Student: The target is a DUF3574 domain-containing protein from Nitrospira sp.

Target sequence: MLGPYPSMRHARLAFTLLMLLICIGCTSTPPTCLPGTHPIVLDSLYFGTTTPDGVVTEQEWQAFLTDTVGAEFPEGLTSWTGHGRWRNSGGSVAAETSYLLQLAHDGEEARERGLQRLIQTYKTRFHQKAVMRIRSQACRSF

Starting nanobody: DVQLQESGGGLVQAGGSLRLSCAASGSLLSFNVVGWWRQAPGKEREFVARIRRGGFIYLADSVKGRFTISIDSAENTLALQMNRLKPEDTAVYYCFAYDPTDYWGQGTQVTVSS

Every verdict on binding here is computed from predicted structures, with nothing measured.

Numbering sequentially along each chain, what does p.Tyr58Leu/p.Tyr98Ser do to the binder in the first round?

Tutor: It makes a far poorer predicted binder. In the parent sequence, Tyr58 in CDR2 lies against target Gly54, Val55 and Thr57, while Tyr98 in CDR3 rests on target His127. With both rings gone, the nanobody has no reliable placement, and neither mutation can be blamed alone.

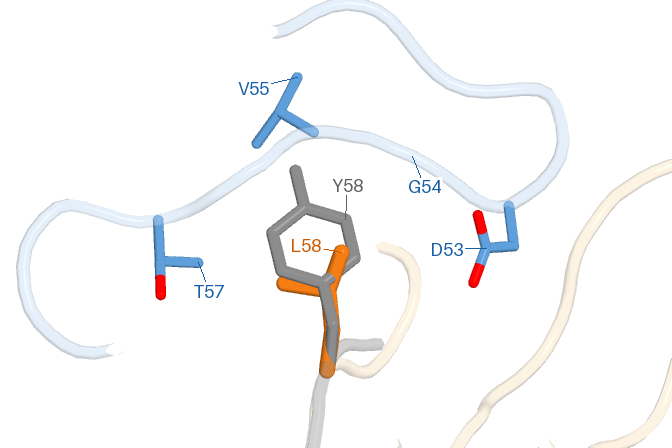
Binder p.Tyr58Leu, with the old side chain gray, the new one orange, and target Asp53, Gly54, Val55 and Thr57 blue. Here and below, any dashes link polar atoms that lie close in one sampled model; the discussion ignores those that don't recur across predictions.

Student: What about p.Tyr58Ser by itself?

Tutor: The modelled interface deteriorates. Serine keeps no lasting contact with the target loop that tyrosine covers. Binder Asn32 gains packing against target Thr124 and Arg125, but that apparently cannot make up for the lost ring.

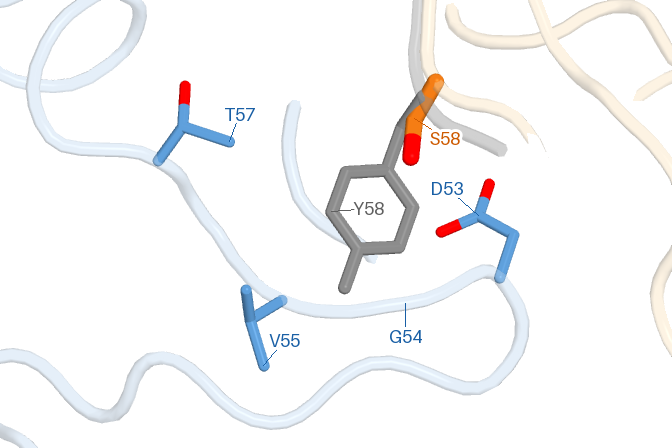
Binder p.Tyr58Ser beside target Asp53, Gly54, Val55 and Thr57.

Student: How does p.Asn32Thr/p.Phe56Leu fare?

Tutor: It is a much poorer predicted binder. Asn32 in CDR1 normally hydrogen-bonds to the backbone of target Thr124, and Phe56 in CDR2 sits on a target helix at Gln59, Glu60 and Ala63. The variant cannot be placed with confidence. Leucine may cover that helix less well than a flat ring, though the threonine could also contribute.

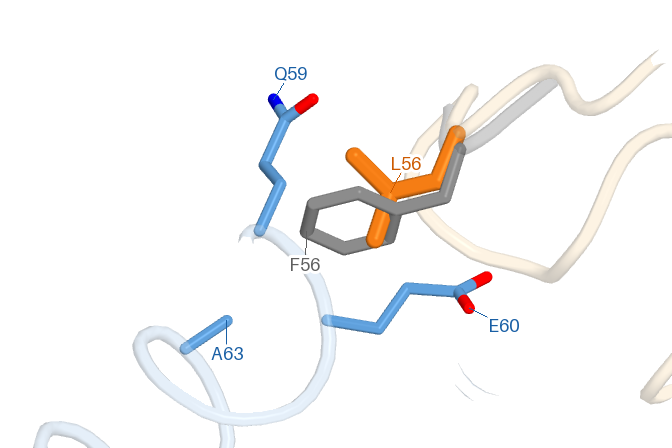
Binder p.Phe56Leu with target Gln59, Glu60 and Ala63.

Student: And p.Tyr58Thr?

Tutor: This gives a poorer predicted binder, so the starting design remains the parent sequence. Tyrosine's packing on target Gly54, Val55 and Thr57 gives way to an uncertain pose. Threonine, like serine, retains a hydroxyl, which suggests that tyrosine's reach and broad face are what count.

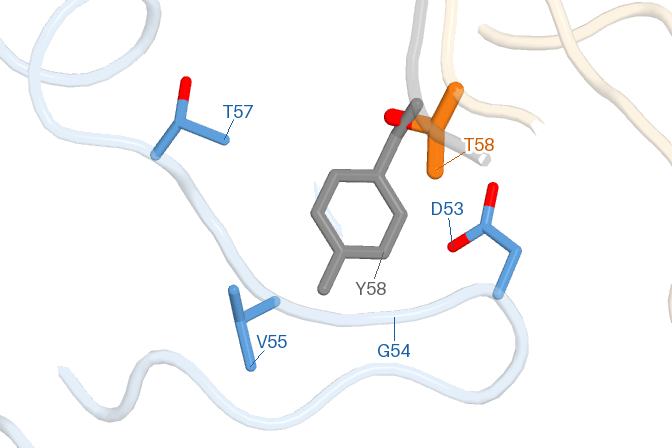
Binder p.Tyr58Thr near target Asp53, Gly54, Val55 and Thr57.

Student: What happens with p.Asn32Leu?

Tutor: The modelled interface improves, and Leu32 enters the parent sequence. This CDR1 position trades its hydrogen bond to the backbone of target Thr124 for packing against the same residue. A nonpolar contact may be worth more here because asparagine must shed bound water to make its bond.

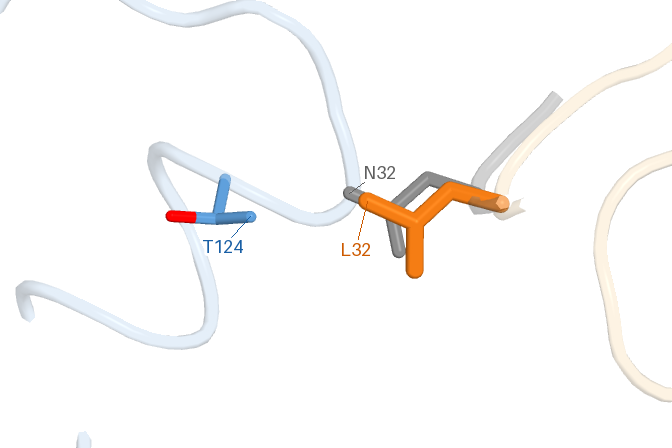
Binder p.Asn32Leu next to target Thr124.

Student: Where does p.Val33Ala/p.Pro100Gly lead?

Tutor: To a better predicted binder, and both mutations are carried forward. Val33 in CDR1 only grazes target Asp53 and His127, and alanine still grazes Asp53. In CDR3, glycine brushes target Thr124 just as proline does.

The gains appear elsewhere. Binder Arg50 adds a salt bridge to target Asp53, and binder Arg52 recovers hydrogen bonds seen in the starting design, to target Thr51 and the Val55 backbone. A smaller neighbour or a more flexible CDR3 may let the arginines settle, but the two effects cannot be separated.

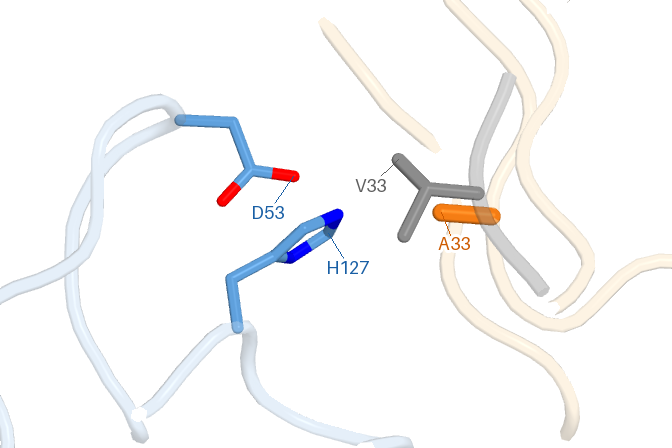
Binder p.Val33Ala with target Asp53 and His127.

Student: What does p.Arg52Tyr/p.Tyr98His do?

Tutor: The modelled interface deteriorates sharply. Arg52 in CDR2 forms salt bridges with target Asp53 and Glu60, hydrogen-bonds to Thr51 and the Val55 backbone, and leans on Glu60 and Phe126. Binder Tyr98 by now bonds to the backbone of target Thr124 as well as touching His127. No dependable pose remains, plausibly because tyrosine lacks arginine's charge, histidine lacks tyrosine's reach, or both.

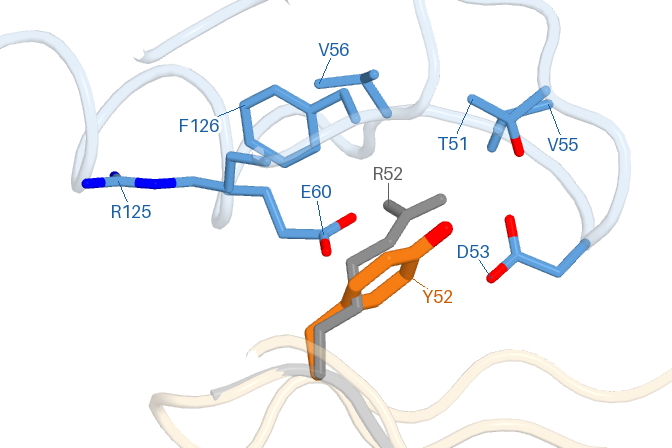
Binder p.Arg52Tyr laid onto the parent's pose, near target Thr51, Asp53, Glu60 and Phe126.

Student: And p.Arg52Lys alone?

Tutor: That too is a far poorer predicted binder. Arginine's network around target Thr51, Asp53 and Glu60 is replaced by no convincing arrangement. Since lysine is also positive, charge alone seems insufficient. The site probably needs arginine's flat guanidinium group, which donates hydrogen bonds in several directions at once.

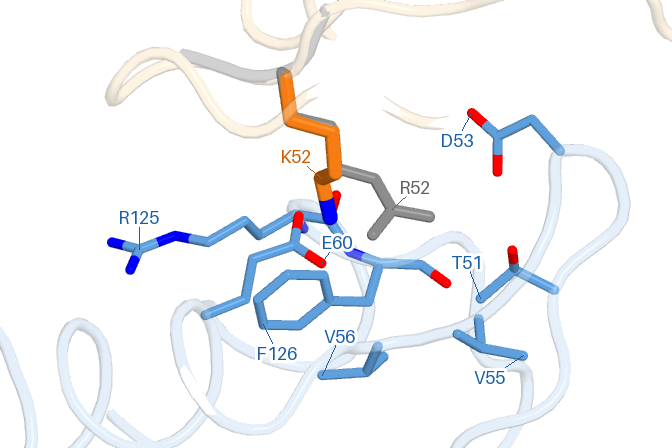
Binder p.Arg52Lys overlaid on the parent's pose, with target Thr51, Asp53, Val55 and Glu60.

Student: How does the round with p.Phe56Asn/p.Tyr58Trp turn out?

Tutor: The modelled interface deteriorates greatly, and the pose shifts. Binder position 56 leaves the target helix and merely skims Asp53. Binder Trp58 meets target Pro52, Asp53 and His127 instead of Gly54 and Val55. Meanwhile, binder Arg50 and Tyr98 lose their hydrogen bonds to the backbones of target Asp53 and Thr124, respectively. A bigger ring can thus find new contacts while the interface as a whole suffers.

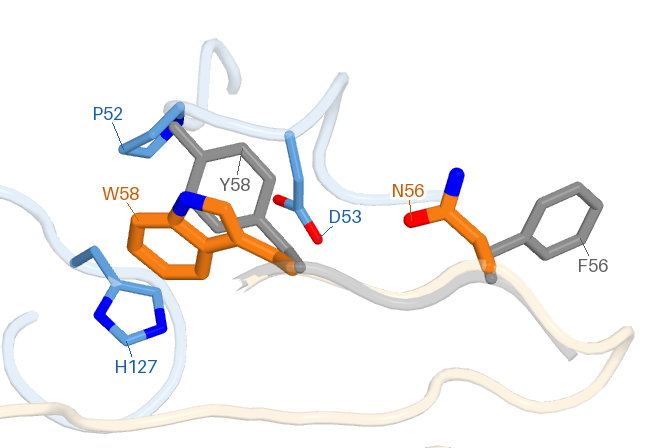
Binder p.Phe56Asn/p.Tyr58Trp, with the parent laid onto the new pose, beside target Pro52, Asp53 and His127.

Student: What about p.Phe56Asn/p.Tyr98Phe?

Tutor: The result is a much poorer predicted binder, with no settled position on the target. Asparagine removes the ring lying on target Gln59, Glu60 and Ala63. Phenylalanine keeps a ring that could meet target His127, but lacks the hydroxyl that presumably bonds to Thr124. Either loss could matter.

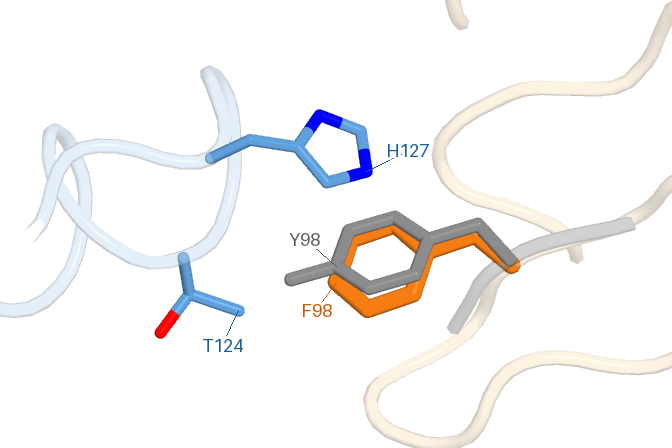
Binder p.Tyr98Phe placed on the parent's pose, with target Thr124 and His127.

Student: What comes of p.Arg50Tyr/p.Tyr58Ile?

Tutor: A large deterioration of the modelled interface. Arg50 in CDR2 rests against target Asp53, bonds to the backbones of Asp53 and Val55, and pairs with the charges of Asp53 and Glu60. Binder Tyr58 covers target Gly54 and Val55. The variant has no trustworthy pose, perhaps because it gives up both a charge and a flat surface suited to this loop.

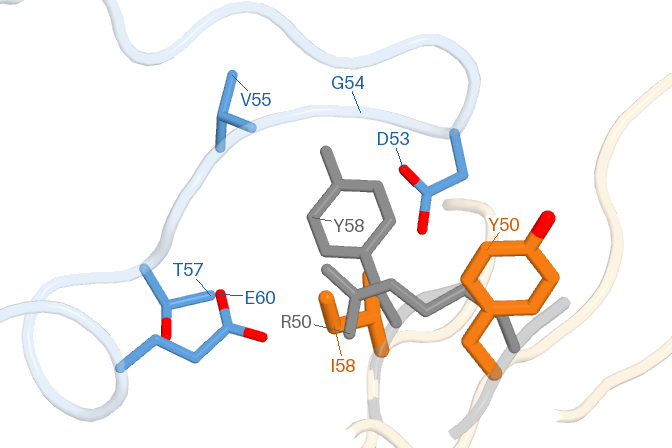
Binder p.Arg50Tyr/p.Tyr58Ile among target Asp53, Gly54, Val55, Thr57 and Glu60.

Student: And p.Tyr58Arg/p.Tyr98Ser?

Tutor: It is a far poorer predicted binder, and its placement is unresolved. Arginine is long, but may not reproduce tyrosine's fit over target Gly54 and Val55. Serine is probably too short to span target Thr124 and His127. Extra positive charge near an acidic patch does not rescue this pair.

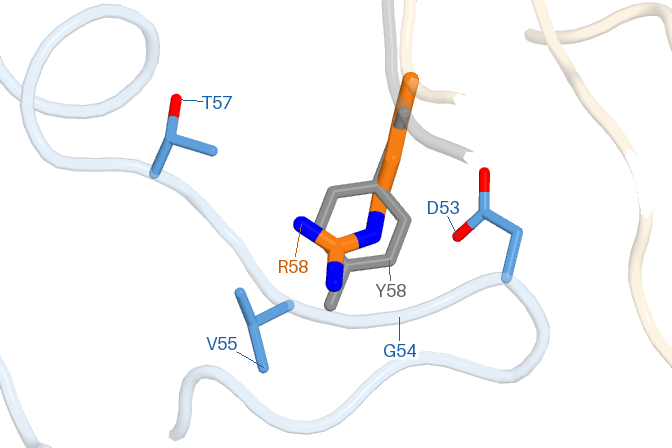
Binder p.Tyr58Arg alongside target Asp53, Gly54, Val55 and Thr57.

Student: What is the effect of p.Arg53Gly?

Tutor: The modelled interface is essentially unchanged, and the parent sequence stays as it is. Neither arginine nor glycine at this CDR2 position holds a consistent contact with the target. Unlike its neighbour Arg52, binder Arg53 appears dispensable.

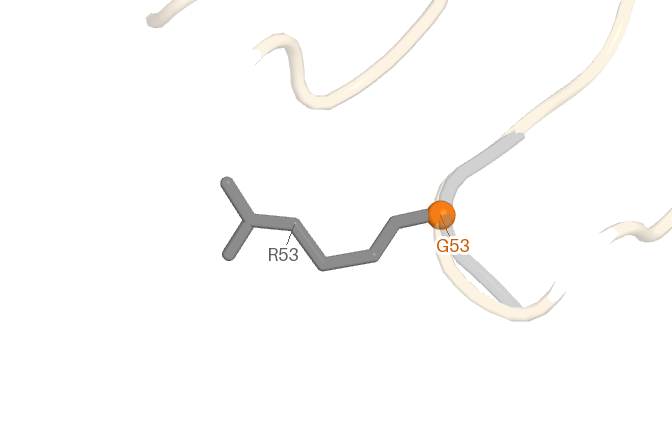
Binder p.Arg53Gly, with no target residue close enough to draw.

Student: How about p.Arg53Gly/p.Phe96Leu?

Tutor: This pair yields a better predicted binder, and both mutations join the parent sequence. Neither binder position 53 nor position 96 in CDR3 steadily touches the target, before or after, so contacts do not explain the gain. Because p.Arg53Gly alone is about neutral, p.Phe96Leu seems to make the difference, at least alongside the glycine.

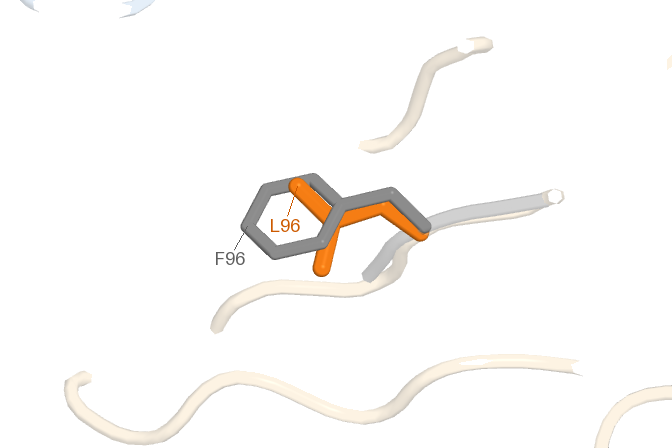
Binder p.Phe96Leu, with no target residue near enough to show.

Student: What follows from p.Tyr58Asn/p.Gly100Ser?

Tutor: The modelled interface deteriorates severely. In the parent sequence, Tyr58 lies over target Gly54 and Val55, and Gly100 lightly touches target Thr124. The variant finds no clear pose. Losing the ring fits the earlier results at position 58, although serine might also restrict the shape of CDR3.

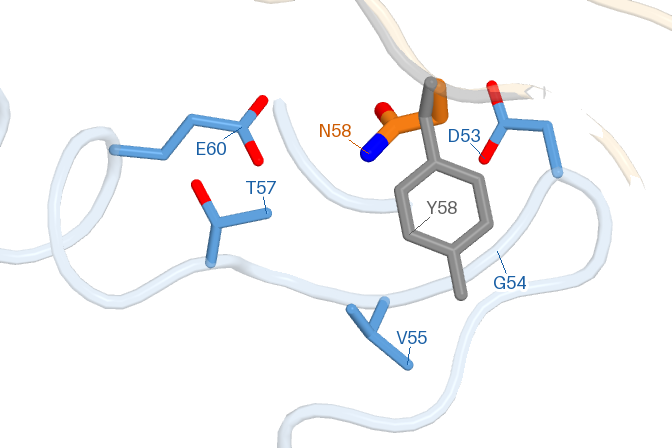
Binder p.Tyr58Asn superimposed on the parent's pose, near target Asp53, Gly54, Val55 and Thr57.

Student: What does p.Arg50Asn give?

Tutor: A much poorer predicted binder. Arginine's salt bridges to target Asp53 and Glu60 and its bonds to the loop backbone give way to an unreliable placement. Asparagine can form hydrogen bonds but is short and neutral, so this single mutation suggests that reach, charge or both are needed.

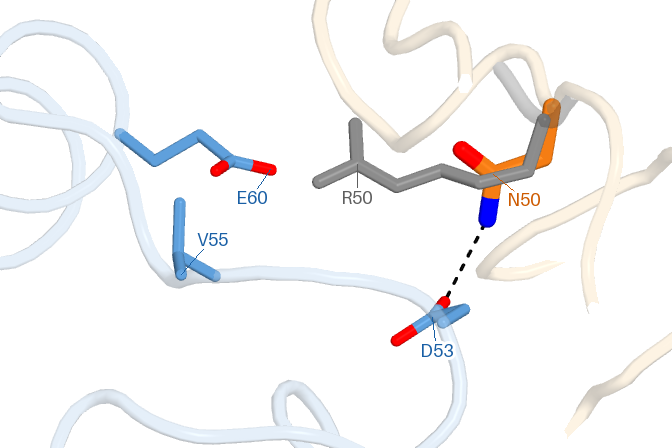
Binder p.Arg50Asn facing target Asp53, Val55 and Glu60.

Student: And p.Leu32Phe/p.Arg52Glu?

Tutor: The modelled interface deteriorates heavily, with no well-defined pose, and neither mutation is kept. Glutamate puts a negative charge where binder Arg52 pairs with target Asp53 and Glu60, so repulsion is likely. Phenylalanine may also fit target Thr124 less well than leucine, but this round cannot show that.

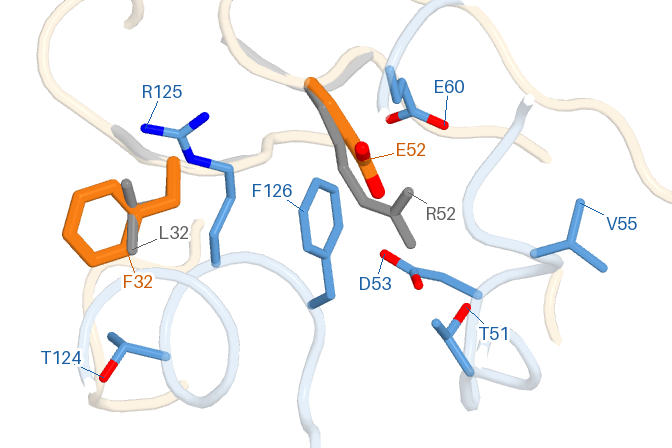
Binder p.Leu32Phe/p.Arg52Glu laid onto the parent's pose, with target Asp53, Glu60, Thr124 and Phe126.

Student: Which design is best overall?

Tutor: The one carrying p.Asn32Leu/p.Val33Ala/p.Arg53Gly/p.Phe96Leu/p.Pro100Gly. It is a far better predicted binder than the starting nanobody, and its interface is modelled with confidence.

Final sequence: DVQLQESGGGLVQAGGSLRLSCAASGSLLSFLAVGWWRQAPGKEREFVARIRGGGFIYLADSVKGRFTISIDSAENTLALQMNRLKPEDTAVYYCLAYDGTDYWGQGTQVTVSS

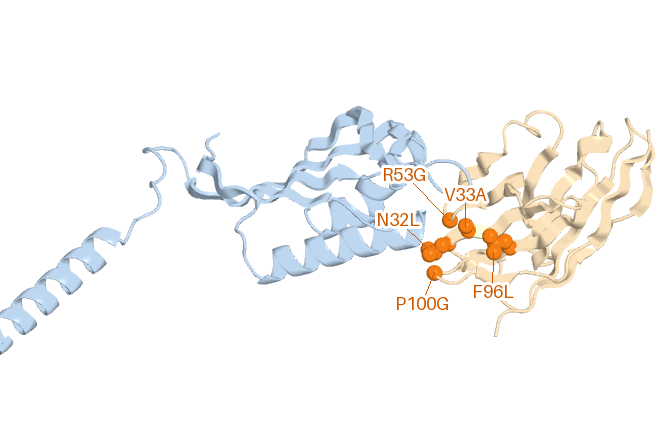
The whole final complex, with the target pale blue, the binder pale orange and the side chains that differ from the start as orange spheres.

Student: So what does this target want from a binder?

Tutor: The predictions favor arginines at binder positions 50 and 52, where they pair with target Asp53 and Glu60 and bond to the loop backbone. Around them, they favor aromatic side chains: binder Phe56 on the target helix, Tyr58 over target Gly54 and Val55, and Tyr98 at target Thr124 and His127. The case for Phe56 and Tyr98 is less direct, since they change only in paired mutations. Framework Trp37 and Phe47 also meet the target loop around Asp53, but are never varied.

The predictions also favor leucine at binder position 32 against target Thr124, and smaller residues where the binder makes little or no contact: Ala33 with Gly100, and Gly53 with Leu96. They argue against replacing either central arginine, even with lysine at position 52, against small polar residues at position 58, and against paired changes that disturb the aromatic contacts.